Scientist: The starting design is a two-helix minibinder against a PX domain-containing protein from Coccinellidae.

Target: MTQISGGEKKNLVFEIISARIQEEVNERKYVIYNLQVRHLSGNDDLRPSLIERRYSQFLNLYNSLKIEYPELLVSIDFPKKVLLGNFDNDLISTRSIGFETLLKHIAANSLLRNSKSLVIFLQEPEVTQAKELMAKNLHGQFPY

Starting design: MKKELTEQQKRRIRALADLAKFYYQVKGVFYQDRLKNGASPESERNINRYYRRYLEVLEEIKKIQ

This is the structural model for those sequences.
Amino acid sequence: MTQISGGEKKNLVFEIISARIQEEVNERKYVIYNLQVRHLSGNDDLRPSLIERRYSQFLNLYNSLKIEYPELLVSIDFPKKVLLGNFDNDLISTRSIGFETLLKHIAANSLLRNSKSLVIFLQEPEVTQAKELMAKNLHGQFPY
Amino acid sequence: MKKELTEQQKRRIRALADLAKFYYQVKGVFYQDRLKNGASPESERNINRYYRRYLEVLEEIKKIQ
Repeated sequence: MTQISGGEKKNLVFEIISARIQEEVNERKYVIYNLQVRHLSGNDDLRPSLIERRYSQFLNLYNSLKIEYPELLVSIDFPKKVLLGNFDNDLISTRSIGFETLLKHIAANSLLRNSKSLVIFLQEPEVTQAKELMAKNLHGQFPY
Repeated sequence: MKKELTEQQKRRIRALADLAKFYYQVKGVFYQDRLKNGASPESERNINRYYRRYLEVLEEIKKIQ
């Protein structure tokens, strides 16, 4: 009766693999967290992806999930905003742990991992556009 | 000294190599867009974004090897 246990297996794994300080000309610096997203089946990792997200994007995900499923988020202690020390290695590390905790909680719950909030958080519309162009327009120049 | 790799590690490296190739292709799409439609802040950001992701995936492969 493996189908019953198989129906509750996680298909989604998140990992924050690194972080960096992003400097913009004439703008405030901010931290970019490199998030690896892996889709697992009964086989191996089928297609990983690597996306860049910053604190405010994780905060938006957290707040949106609190609106969508408030009872499912009560146990999550999300990293607080700070005015100073944003680039301290200890804060970056603590925030990485907090973001990863949130993402693992999301992956463990079918309502959260299928939520509109997570779908929006993971969206990369420019990648979708590029895939369509590769299939239609650039394929003739460089068949892949 | 060559590192011995498990079968799981080999499969992960292959998946990461495919991802690196994909991000380089995505960068190429935005590069072609720049050639066709001229440079813009958006096209420059996407070229740089996906080239950086390509490099980040290569670093992930190095961590396994």

How does it sit?

Colleague: Both helices lie across the target's strands, the loop around its P48 and the helix running through its E126 and M134. The structures and effects here are computed predictions of the interface, not measurements.

Scientist: The binder's L19 rests against target P48 and S49. What does L19F do?

Colleague: Predicted affinity falls sharply, and no reliable pose emerges. A rigid ring may be too bulky against this loop.

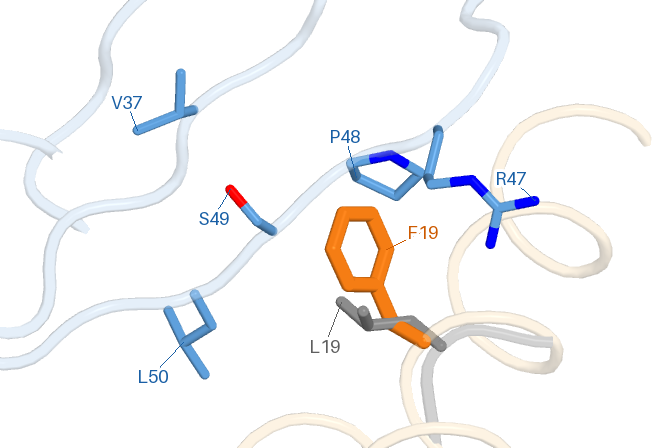
L19F (old side chain gray, new orange) overlaid on the earlier pose, with target R47, P48, S49 and L50 in blue. In every panel, a dashed line is a polar contact in that particular model; the text counts only contacts that most of the models share.

Scientist: And R52K? That arginine lies against target R20, despite their like charges.

Colleague: It is predicted to diminish binding greatly, leaving the placement uncertain. Arginines can stack their flat ends, which lysine cannot mimic, so shape may matter here.

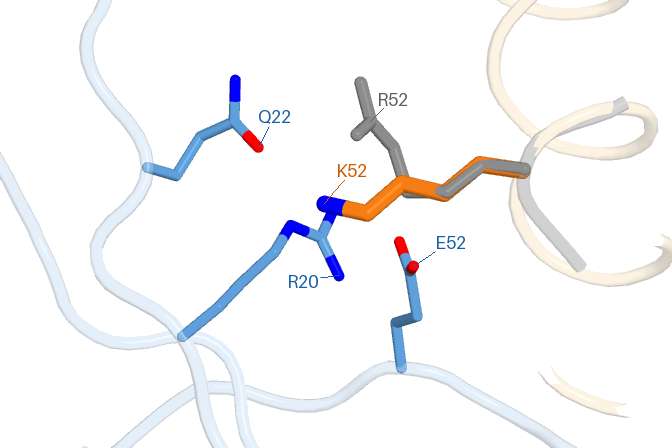
R52K overlaid on the earlier pose, near target R20, Q22 and E52.

Scientist: What about F22K, Y23L, V29G and E60D together?

Colleague: F22 touches target V127, K131 and M134; Y23 hydrogen-bonds to target L50's backbone; V29 meets target A130, L133 and M134; and E60 touches target I17. Predicted affinity falls steeply, with no dependable pose. Lost nonpolar surface is a plausible cause, but no single mutation can be blamed.

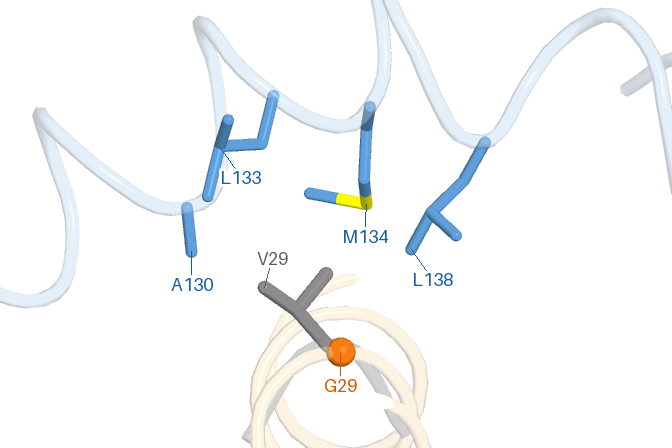
V29G overlaid on the earlier pose, near target A130, L133, M134 and L138.

Scientist: Suppose F22 keeps its ring against the target helix, as F22Y?

Colleague: That is predicted to diminish binding severely, and the mutant finds no convincing placement. The added hydroxyl may lack room or a partner.

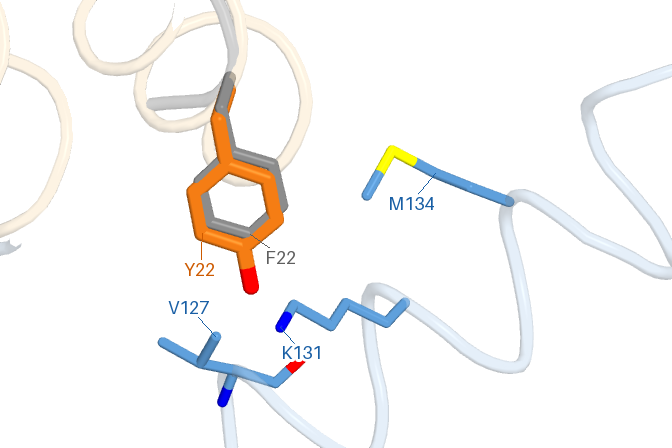
F22Y overlaid on the earlier pose, near target V127, K131 and M134.

Scientist: F30 leans on target E126. How does F30V fare?

Colleague: Predicted affinity falls a long way, without a trustworthy pose. Valine probably cannot reach as far, and it suits helices less well.

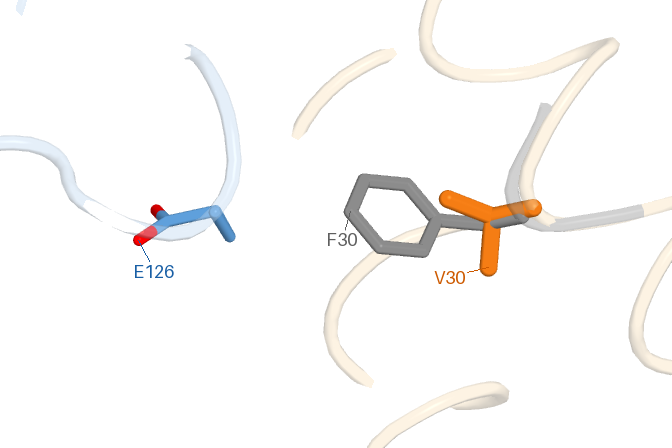
F30V overlaid on the earlier pose, near target E126.

Scientist: Q25 only grazes target M134. What happens with Q25E?

Colleague: It is predicted to boost binding, making this the best design so far. E25 still only grazes M134. Elsewhere, binder D18 gains a salt bridge to target R47, while binder R11 loses one to target D44. Any benefit seems indirect.

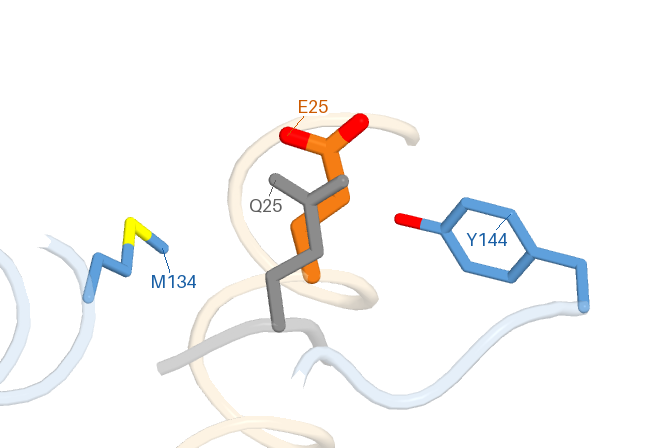
Q25E, near target M134 and Y144.

Scientist: With E25 in place, F22 touches target R47 and V127. What does F22Y do here?

Colleague: Predicted affinity again falls sharply, with no reliable pose. The hydroxyl seems unwelcome in both settings.

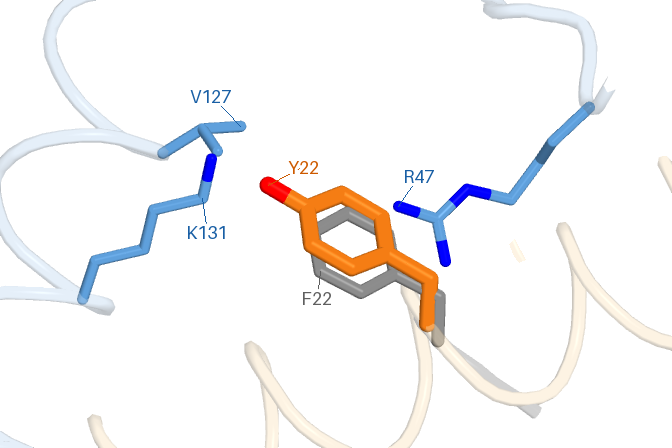
F22Y overlaid on the earlier pose, near target R47, V127 and K131.

Scientist: On the second helix, Y50 sits against target E126 and V127. And Y50W?

Colleague: Predicted affinity rises, so W50 joins E25 in the best design so far. Tryptophan touches the same residues, and binder R53 now also rests on target E126. The broader ring probably covers this patch better.

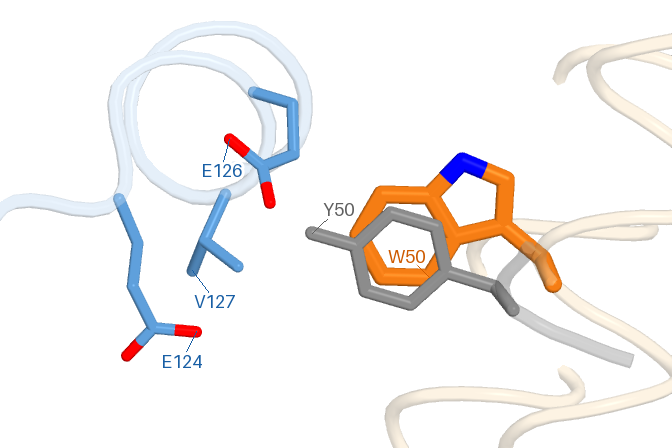
Y50W, near target E124, E126 and V127.

Scientist: What about combining A15V, F22W, R52L and E60K?

Colleague: A15 touches target D45, and F22 lies among target R47, V127, K131 and M134. R52 meets target R20 and forms a salt bridge with target E52, while E60 touches target I17 and hydrogen-bonds to target Q36. The set is predicted to diminish binding heavily, and no clear pose remains. Crowding or the lost salt bridge could contribute, but the effects cannot be separated.

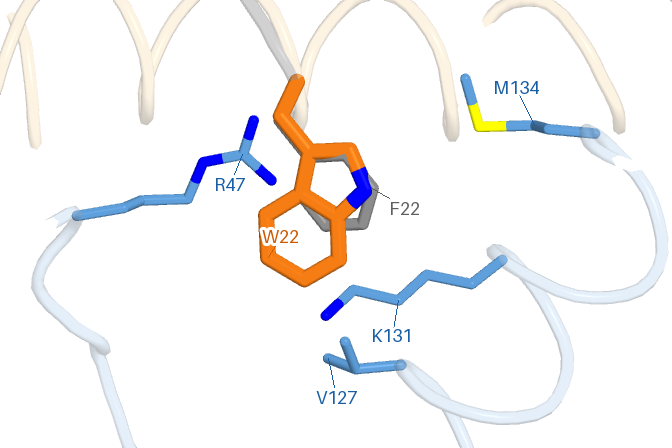
F22W overlaid on the earlier pose, near target R47, V127, K131 and M134.

Scientist: V57 nestles against target L50. How about V57A?

Colleague: Predicted affinity falls. Alanine hardly reaches L50, and binder R12 and D18 lose their polar links to target Q36 and R47. Valine's extra carbons probably help seat the binder.

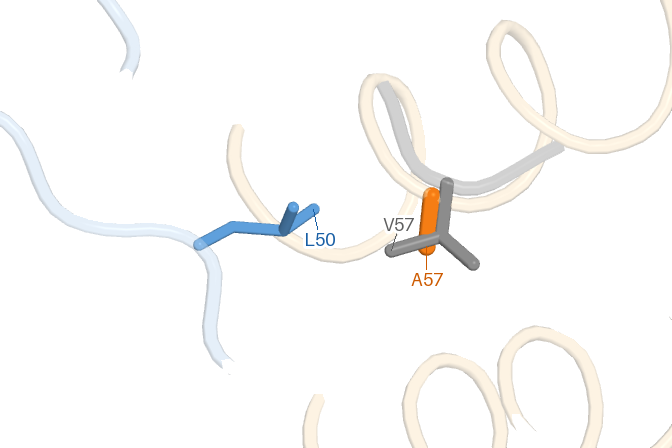
V57A, near target L50.

Scientist: R12 hydrogen-bonds to target Q36 and lies against target R38. What does R12M do?

Colleague: It is predicted to diminish binding greatly. The binder adopts a different pose, with M12 on target L111. Methionine cannot reproduce arginine's hydrogen bonding, which may help hold the original placement.

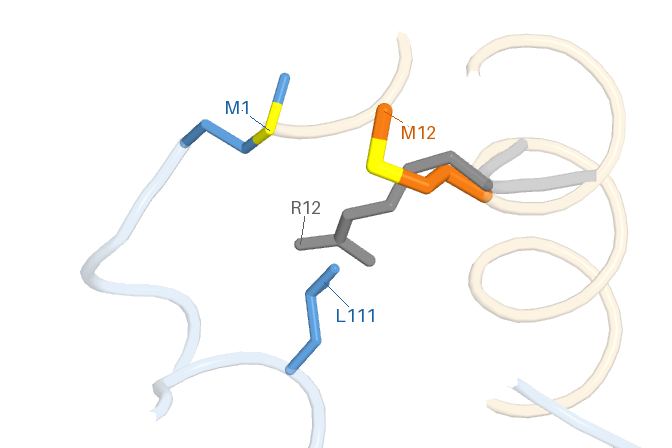
R12M, with the old binder overlaid on the new pose, near target M1 and L111.

Scientist: And R12K, which keeps the charge beside those residues?

Colleague: Predicted affinity falls, though less drastically. Lysine still touches target R38 but loses the bond to target Q36. Both substitutions suggest that arginine's reach and hydrogen bonding matter beyond its charge.

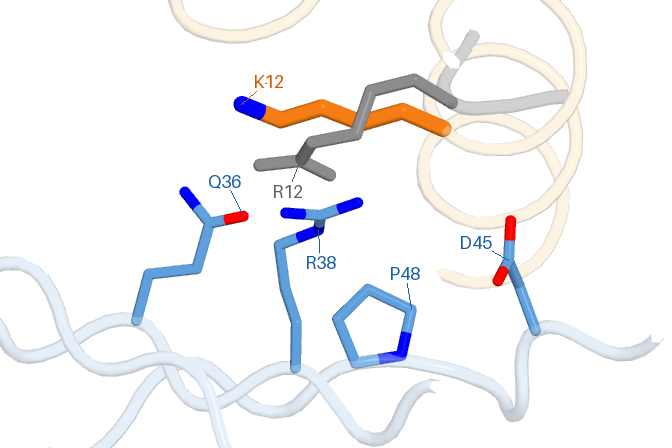
R12K, near target Q36, R38, D45 and P48.

Scientist: What do V26I, K27Y, N46L and E60Q do together?

Colleague: V26 touches target A130, while K27 and N46 have no lasting target contacts. E60 meets target I17 and Q36, close to the like-charged target E15. This mutant is predicted to boost binding and becomes the best design so far. I26 stays on A130, Y27 makes no lasting contact, and L46 reaches target E126. Q60 keeps I17, losing both the Q36 bond and the charge clash. Added packing and reduced repulsion may help, but none is tested alone.

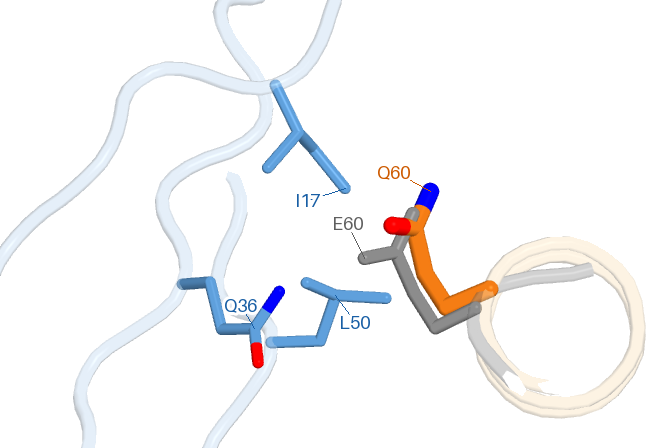
E60Q, near target I17, Q36 and L50.

Scientist: From there, what about R12K, F22E, W50Y and Q60E?

Colleague: Beforehand, R12 meets target Q36 and R38, F22 target R47, W50 target E126 and V127, and Q60 target I17. Predicted affinity falls steeply. E22 forms salt bridges with target R47 and K131, Y50 and E60 keep their partners, and K12 loses the Q36 bond. The new bridges apparently cannot offset the combined cost; lysine at 12 and tyrosine at 50 each did worse in earlier single comparisons.

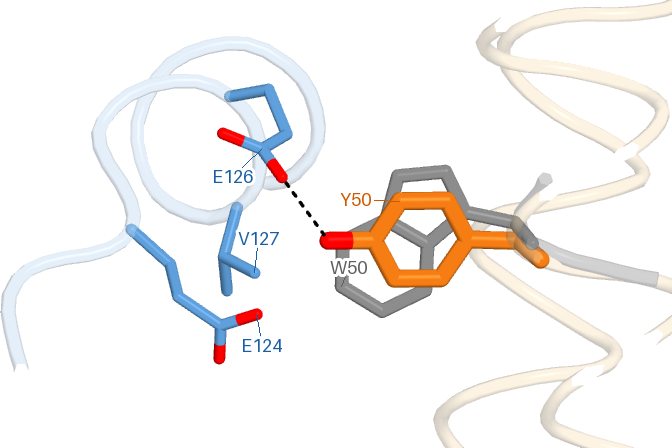
W50Y, near target E124, E126 and V127.

Scientist: And A15R, D33Y, W50N and R53H?

Colleague: A15 touches target D45, D33 target L133, and W50 target E126 and V127. R53 bonds to target L50's backbone and forms a salt bridge with target E124. Together they are predicted to diminish binding severely, leaving no credible pose. Shortening W50 and R53 could strip away central contacts, though the other mutations may contribute.

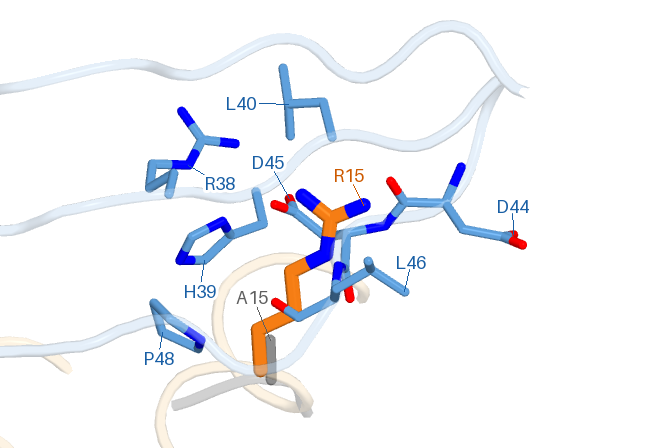
A15R overlaid on the earlier pose, near target R38, D44, D45 and P48.

Scientist: V29 sits among target A130, L133 and M134. What happens with V29F?

Colleague: Predicted affinity falls sharply. The pose changes, and F29 meets target N137 instead. The ring is probably too large for valine's niche.

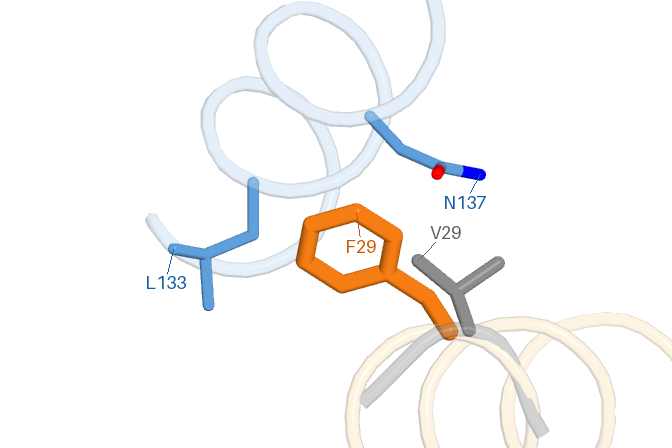
V29F, with the old binder overlaid on the new pose, near target L133 and N137.

Scientist: Which design comes out best overall?

Colleague: The one carrying Q25E, V26I, K27Y, N46L, Y50W and E60Q. Its predicted affinity is far above the start's, with a confidently modelled interface.

Final design: MKKELTEQQKRRIRALADLAKFYYEIYGVFYQDRLKNGASPESERLINRWYRRYLEVLEQIKKIQ

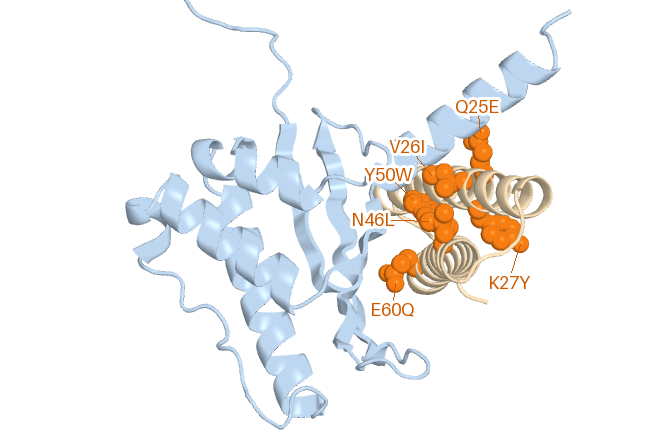
The final complex, with the target pale blue, the binder pale orange and side chains that differ from the start as orange spheres.

Scientist: So what does this target want from a binder?

Colleague: The predictions favor closely fitted nonpolar side chains: binder L19 and F22 on the target loop around R47, V29, F30 and W50 along the target helix, and valine over alanine at 57. They favor arginine at binder 12, bonding to target Q36, and at 52, beside target R20 and E52. Binder Y23 and R53 hold target L50's backbone, while binder R49 and R53 pair with target E126 and E124, though none is tested alone. Glutamate is preferred at binder 25 for unclear reasons, and I26, Y27, L46 and Q60 are supported only as a group. In the binder, the predictions argue against rings at 19 or 29, a hydroxyl on the ring at 22, shrinking 30 or 57, and treating lysine as a substitute for arginine at 12 or 52.